# A nanobody against Replication factor A protein 3

A phenylalanine on one strand of Replication factor A protein 3 lies at the center of this site, ringed by side chains from a designed nanobody. The binding outcomes described here are predictions drawn from models of the two proteins together, and neither they nor the structures are measured.

Target sequence: MSDHQTPRVNASYVSNFTGQNVRIAGKVLQIHGNSATIDAQGTVAIQLDAGTHIKTVGNVVEVIGKVNGDQSIKELFSSDFGPNVELSAIEAVVQATHTYRELFYDAKQ

Starting nanobody: QVQLVESGGGSVQAGGSLRLSCAASGSTSNILEMGWYRQAPGKQRELVAAIDYRGSTVYADFVKGRFTISRDNAKNTVYLQMNSLKPEDTAVYYCKAKSLVAPDSADIEIYWGQGTQVTVSS

Predicted complex (target, then binder):
């Protein structure tokens, strides 16, 4: 077994990682009490940590968190990259990661 | 794997200042964020301030510009400069670190310091 995986995901891949930790980046759409939603090629709900860096609607954030059964993510860490980040560049990294994962694993794995 | 040692607590009169320090040692290369939490008797532990590996900061609303978090990456140390202290700031202040288990991991470990007492008298 390899030493570790870096599951960088967008909304389309979150359900593949239920019960596991993921890295996801997206633009903050709403902040509502102890939750937020981000646009990561689809809407993802984040259960915010008390020390969350998710504070500004419109900014791009990265979240490390655990995928819940309802496909929301419980935040373990967040980072705010500001408003001037191209989401297409972030998505290209996500797609490359998942493409390489399929090439390196059997389809039944 | 990460040890956190706090210092700088003590007693001060209202309106005074204190500077807290938290030095991290051990496996520090994977620390994503360090910060300060506080707990007064009979209350829940609450965020005061945090700073991440990119230098981005967050502050609790009650800080209102009175406290400043900063870091010295060469020393793996974060500081909390506390100005215009009020009796309501009396609490034990805890350092917290969030660290990756390994590079490129999505697994996070949480570390706490032992706490340092801050007492602000009227």
């Amino acid at each position: 077994m390899s030493d570790h995986q870096t599951p960088r995901v967008n909304a389309s891949y979150v359900s593949n990682f239920t019960g596991q930790n993921v890295r996801i980046a997206g633009k903050v759409l709403q902040i509502h009490g102890n939750s937020a939603t981000i646009d990561a090629q689809g809407t993802v709900a984040i259960q915010l940590d008390a020390g969350t860096h998710i504070k500004t609607v419109g900014n791009v954030v990265e979240v490390i968190g655990k995928v819940n059964g309802d496909q929301s993510i419980k935040e373990l860490f967040s980072s705010d990259f500001g408003p001037n980040v191209e989401l297409s560049a972030i998505e290209a990294v996500v797609q490359a990661t998942h493409t390489y994962r399929e090439l390196f694993y059997d389809a039944k794995q | 794997q990460v040890q956190l040692v706090e210092s700088g607590g003590g007693s001060v009169q209202a309106g005074g200042s204190l500077r807290l320090s938290c030095a991290a040692s051990g496996s520090t290369s994977n620390i994503l964020e360090m910060g300060w939490y506080r707990q007064a008797p009979g209350k829940q532990r609450e965020l005061v301030a945090a700073i991440d590996y990119r230098g981005s900061t967050v502050y609790a609303d009650f800080v209102k510009g009175r406290f400043t978090i900063s870091r010295d990456n060469a020393k793996n140390t974060v500081y909390l400069q506390m100005n215009s202290l009020k009796p309501e700031d009396t609490a034990v202040y805890y350092c917290k670190a969030k660290s990756l288990v390994a590079p490129d991991s999505a697994d996070i470990e949480i570390y706490w310091g032992q706490g340092t007492q801050v007492t602000v008298s009227s």

Residues are numbered sequentially along each chain, without an antibody numbering scheme. The target's phenylalanine is Phe77, and the nanobody surrounds it with Leu32 and Glu33 of CDR1 and Asp52 and Tyr53 of CDR2. Glu33 also hydrogen-bonds to the target's His53. In CDR3, Lys98 forms a salt bridge with the target's Asp49, Ile108 rests against its Ile64 and Leu76, and residues 105 to 107 follow its strand from Asn21 to Arg23.

Every mutation is in the nanobody, and each round is compared with the best design so far.

## Around the target's Phe77

Round 1 introduces L32V and S105N, and predicted affinity decreases. Val32 still lies against Phe77, but Asn105 lacks the backbone hydrogen bond that Ser105 makes to the target's Arg23, and only grazes His4, Thr6 and Arg23. Either the missing bond or the shorter hydrophobic side chain could be responsible.

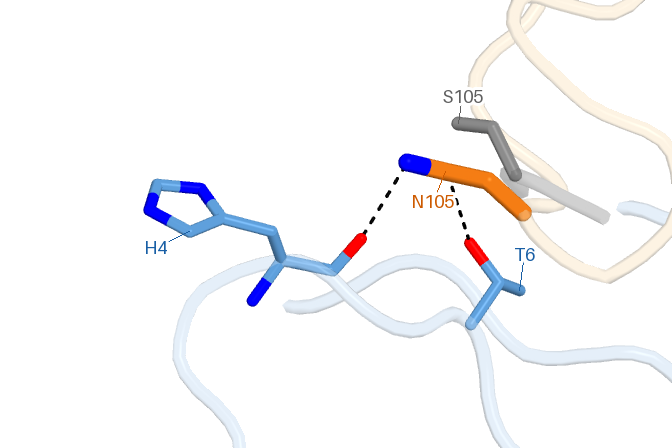
S105N near the target's His4 and Thr6, with the old side chain gray, the new one orange and target residues blue. These views use one predicted model apiece and draw its polar contacts as dashes; the text counts only contacts that most of the models share.

In round 2, D52Y with S105M is expected to hurt greatly. The model cannot place this variant reliably, so its contacts are unknown. Asp52 sits against the target's His53 and Phe77 and hydrogen-bonds to Ser79, in a space that may be too tight for tyrosine. Methionine also adds bulk at 105.

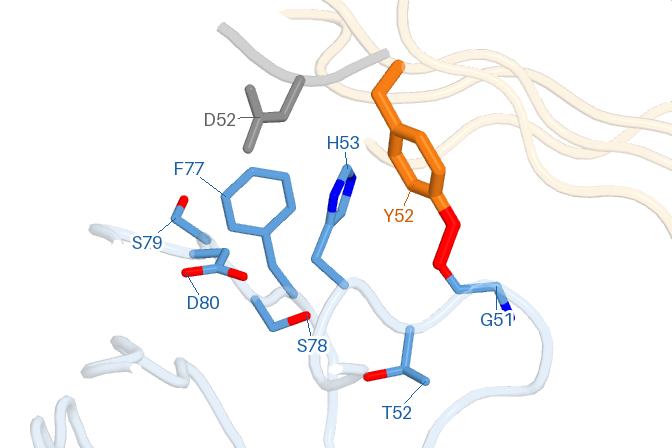
D52Y among the target's His53, Phe77 and Ser79.

Round 3 pairs E33I with L100V, and predicted affinity decreases sharply. No dependable complex emerges. Leu100 only brushes the target's Arg23 and Ile64, so suspicion falls on the loss of Glu33, whose hydrogen bond to His53 an isoleucine side chain cannot make.

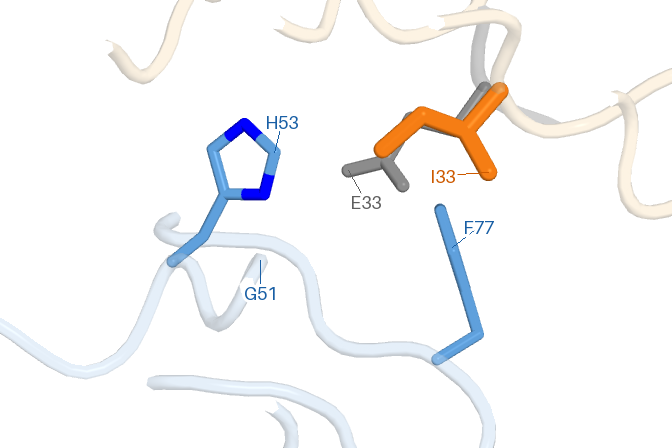
E33I beside the target's Gly51, His53 and Phe77.

L32F and S105K, in round 4, bring a large decrease in predicted affinity. The binding mode becomes uncertain. Phenylalanine may crowd Phe77 where leucine fits, and lysine puts a long, positive side chain near the target's Arg23.

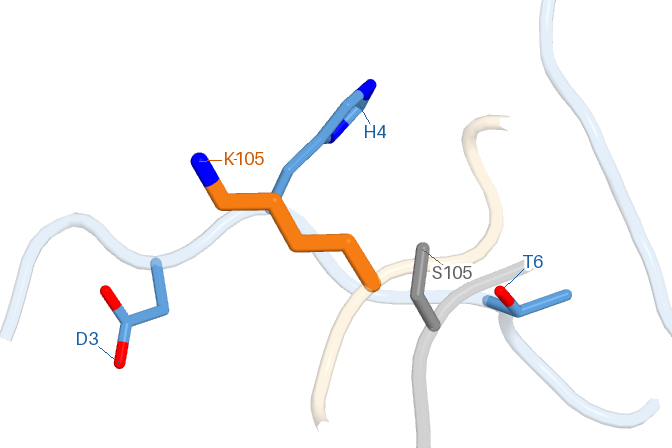
S105K near the target's Asp3, His4 and Thr6.

Round 5 combines L32F with Y53F and is expected to hurt badly. Both original residues touch Phe77, and the variant finds no convincing placement. Y53F removes only a hydroxyl, which makes the larger ring at 32 the likelier cause.

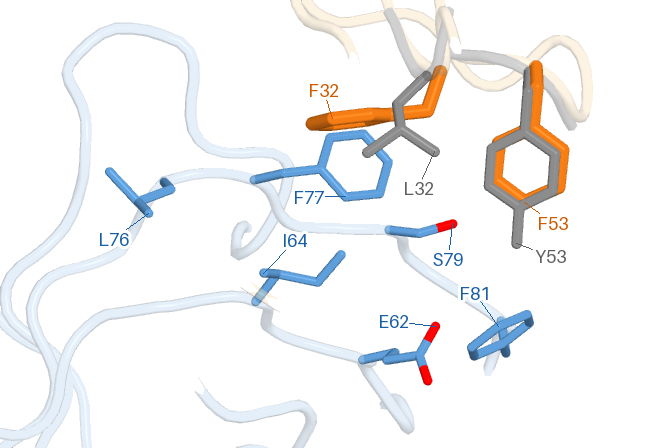
Y53F and L32F near the target's Leu76, Phe77 and Phe81, with the variant laid onto the earlier design's pose.

## The target's His53 loop and the Asn21 strand

With D52T and S56N in round 6, predicted affinity increases. Thr52 stays against His53 and Phe77 but gives up the hydrogen bond to Ser79. Asn56 takes over that bond, adds one to the backbone of Asp80, and settles against His53 and Asp80, which serine scarcely reaches. The longer polar side chain plausibly outweighs these changes at 52 and a lost contact between framework Leu47 and the target's Gly51. Both mutations are carried forward.

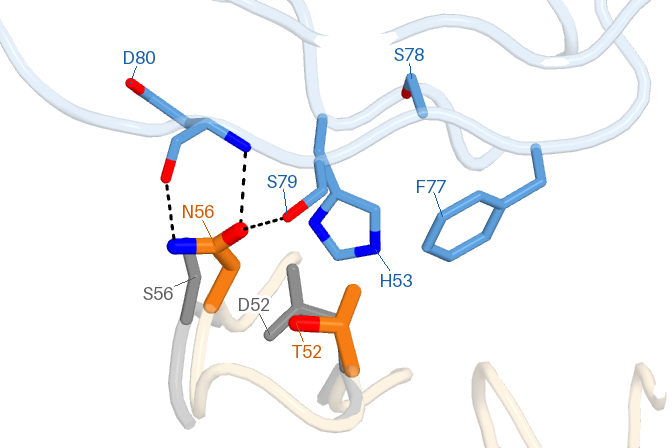
D52T and S56N with the target's His53, Phe77, Ser79 and Asp80.

Round 7 tries R54K and N56F, and predicted affinity decreases steeply. Lys54 hardly meets the target's Phe81, against which arginine lies closely. Phe56 only skims His53 and Asp80, and its ring cannot replace the amide's hydrogen bonds to Ser79 and the Asp80 backbone.

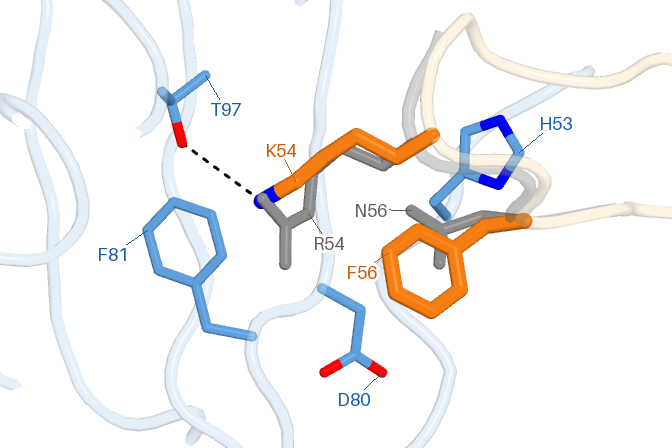
N56F and R54K near the target's His53, Asp80 and Phe81, with the old binder laid onto the new pose.

The mutations of round 8, L100M and A106L, are expected to hurt. Leu106 keeps alanine's contacts with the target's Thr6, Asn21 and Val22 and extends to Arg23 and Ile64. Met100 remains marginal, while Asn56 loses its close fit with His53. The contacts do not clearly explain the result, but touching more of the target is evidently not enough.

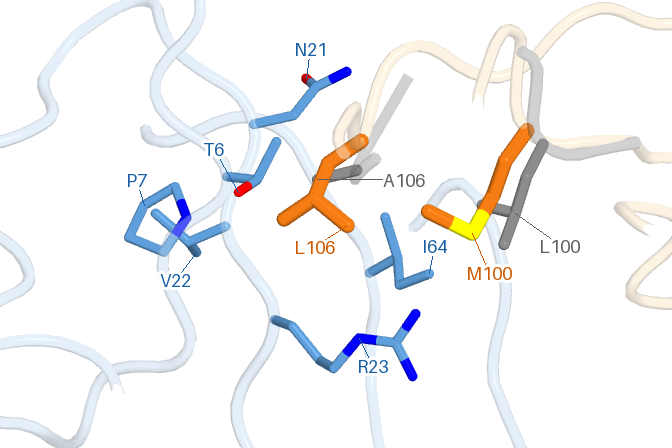
A106L and L100M near the target's Thr6, Asn21, Val22, Arg23 and Ile64.

Predicted affinity decreases in round 9, which makes L100S and S105A. Ala105 touches the target's Thr6 and bonds through its backbone to Arg23, and the nanobody's Asp104 gains a salt bridge with Arg8. Ser100, however, loses leucine's light contact with Arg23 and Ile64. Leucine may help shape CDR3, though the contacts leave this open.

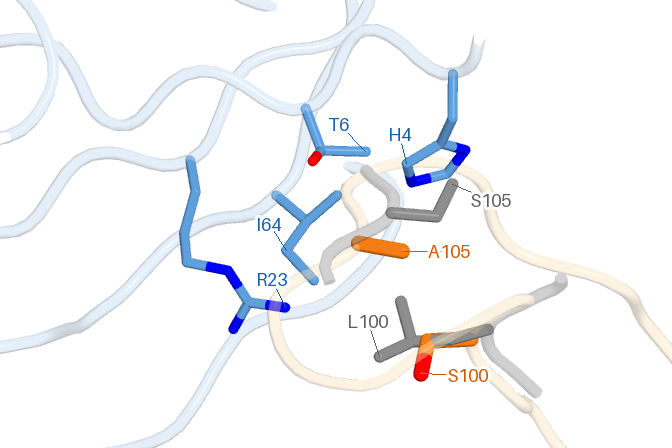
S105A and L100S near the target's Thr6, Arg23 and Ile64.

Round 10 brings R54L and V58T, and predicted affinity increases. Leu54 preserves the contact with Phe81 using a purely hydrophobic side chain. Val58 merely rests against the target's Gly51 and His53, whereas the similarly sized Thr58 hydrogen-bonds to His53, Lys55 and the backbone of the target's Thr52. The neighboring Thr57 gains a backbone bond to Lys55, although Asn56 loses its bond to Ser79. The new polar network is a likely source of the gain, and both mutations are kept.

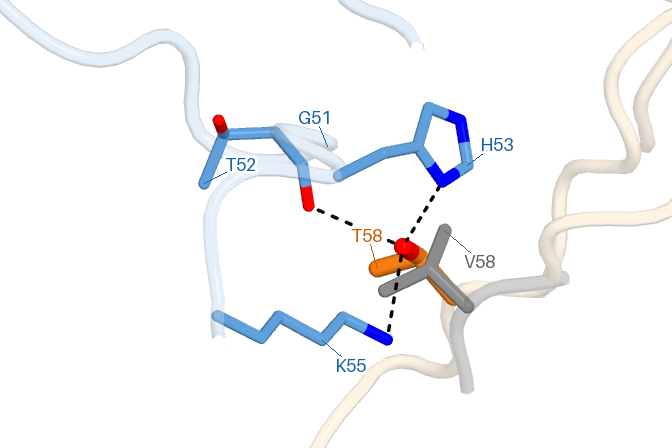
V58T beside the target's Gly51, Thr52, His53 and Lys55.

## Across the site, from the target's Thr6 to Asp80

In round 11, N56G and S105Y are expected to hurt severely. The whole nanobody shifts. Glycine gives up the contacts with Asp80, and Tyr105 makes its backbone bond to the target's Thr6 in place of Arg23. The bonds from Thr57 to Lys55 and from Thr58 to His53 also disappear, suggesting that the disturbance spreads along CDR2.

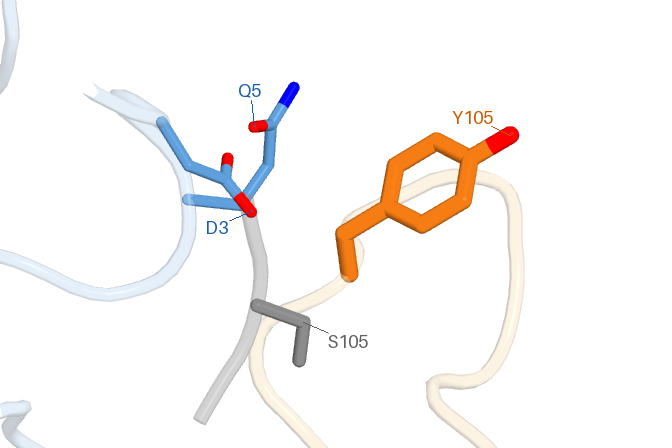
S105Y near the target's Asp3 and Gln5, with the old binder laid onto the new pose.

Round 12 makes L32F and K98Y, with a large decrease in predicted affinity. The model settles on no trustworthy arrangement. Lys98 hydrogen-bonds to the backbone of the target's Leu76 and lies near acidic Asp49, a setting suited to its flexible, positive side chain. Yet every variant with Phe32 has behaved this way, so the tyrosine's share is unknown.

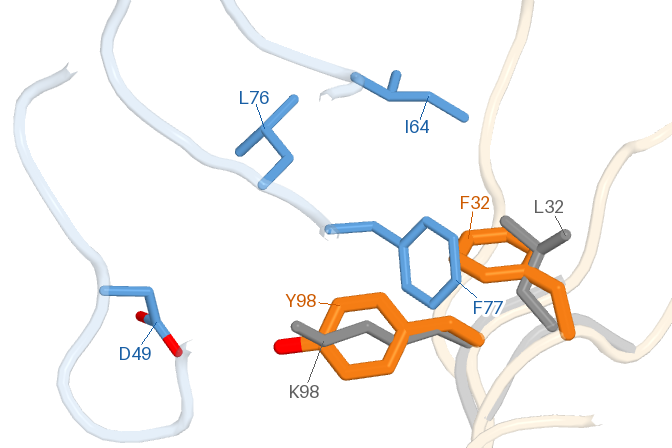
L32F and K98Y near the target's Asp49, Leu76 and Phe77, with the variant laid onto the earlier design's pose.

Y53E and S105E leave predicted affinity essentially unchanged in round 13. Glu53 makes no lasting contact where tyrosine touches Phe77, and Glu105 loses the backbone bond to Arg23, only brushing that residue and the target's Pro7. Either these contacts are dispensable or something offsets their loss, perhaps attraction between glutamate and Arg23. Neither mutation is kept.

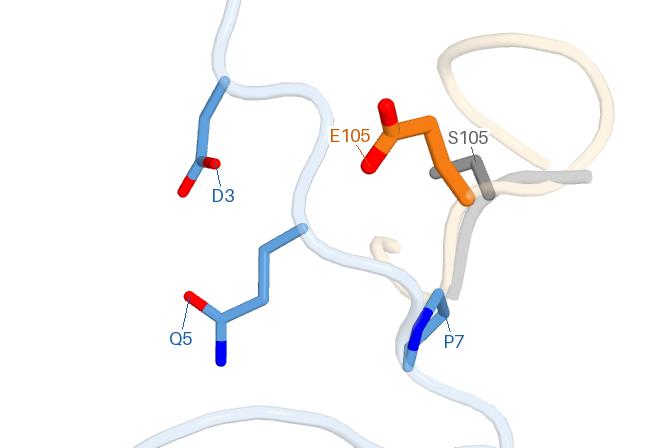
S105E near the target's Asp3, Gln5 and Pro7.

Round 14 tests T58L and D104W, and predicted affinity decreases greatly. Leu58 retains the contact with Gly51 but none of threonine's hydrogen bonds, and Thr57 lets go of Lys55. Trp104 reaches the target's Gln5, while Ser105 loses its bond to Arg23. Asn56 regains Ser79, apparently too little to compensate.

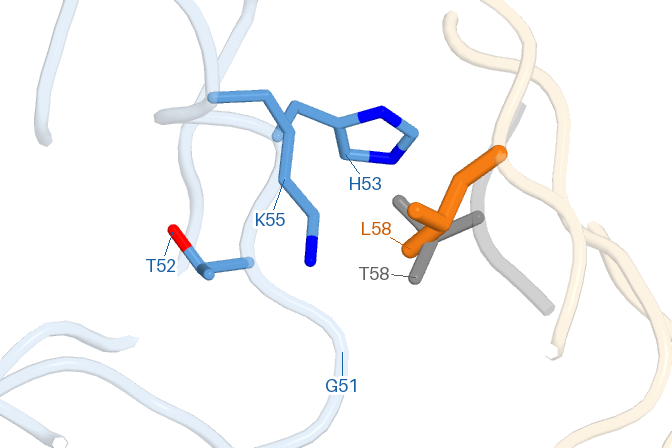
T58L beside the target's Gly51, Thr52, His53 and Lys55.

T52N and S105T, in round 15, are expected to help. Asn52 stays against His53 and Phe77 and adds a hydrogen bond to the backbone of the target's Ser78. Thr105 bonds through its backbone to Thr6 as well as Arg23. Leu47 now meets the target's Ala50 and Gly51, while Ala106 loses contact with Arg23. Each mutation adds polar contact with little bulk, so either may contribute, and both are carried forward.

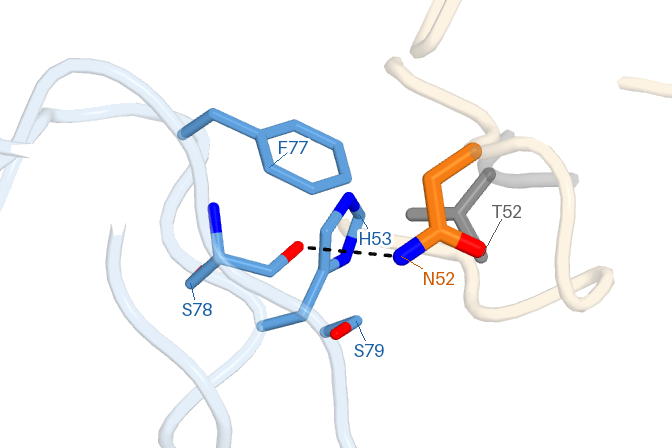
T52N among the target's His53, Phe77, Ser78 and Ser79.

Round 16 introduces E33K and N52D, and predicted affinity decreases sharply. The variant cannot be positioned with any certainty. Aspartate at 52 is tolerated in the starting design, which points to the charge reversal at 33 and the likely loss of Glu33's bond to His53.

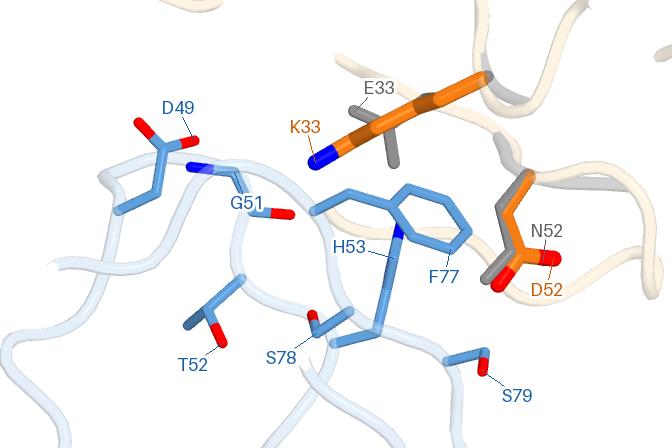
N52D and E33K near the target's His53, Phe77 and Ser78, with the variant laid onto the earlier design's pose.

## The interface as a whole

The best design overall comes from round 15 and carries D52N, R54L, S56N, V58T and S105T. Its predicted affinity is far higher than the starting design's, and its interface is modeled with confidence.

Final nanobody: QVQLVESGGGSVQAGGSLRLSCAASGSTSNILEMGWYRQAPGKQRELVAAINYLGNTTYADFVKGRFTISRDNAKNTVYLQMNSLKPEDTAVYYCKAKSLVAPDTADIEIYWGQGTQVTVSS

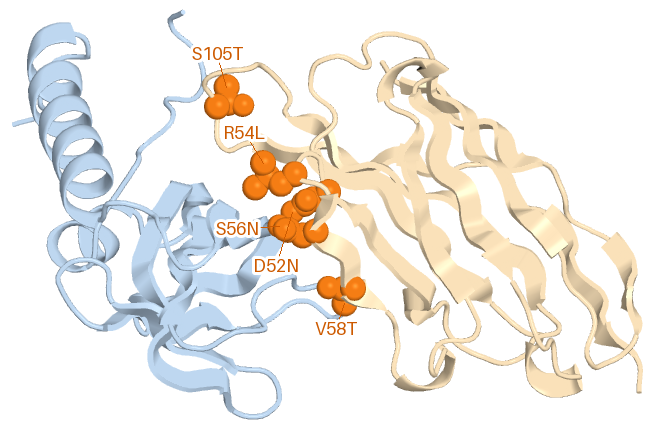
The whole final complex, with the target pale blue, the nanobody pale orange and the side chains that differ from the start as orange spheres.

Because the mutations come in pairs, preferences at single positions are inferences. Around the target's Phe77 and His53, the predictions favor keeping the nanobody's Leu32 and the acidic Glu33. In CDR2 they favor compact hydrogen-bonding side chains: Asn52 toward the backbone of Ser78, Asn56 toward that of Asp80, and Thr58 toward the His53 loop. Leu54 supplies a hydrophobic partner for Phe81, while Tyr53 appears more replaceable.

In CDR3, the favored design keeps positive Lys98 by the target's Asp49, hydrophobic Ile108 against Ile64 and Leu76, and leucine at 100. The small Thr105 and Ala106 let its backbone bond to Thr6, Asn21 and Arg23.

The predictions argue against aromatic rings at 32, 52 and 56, against replacing Glu33, and against trading the hydrogen bonds at 56 or 58 for hydrophobic bulk. They also disfavor methionine, lysine or tyrosine at 105 and leucine at 106.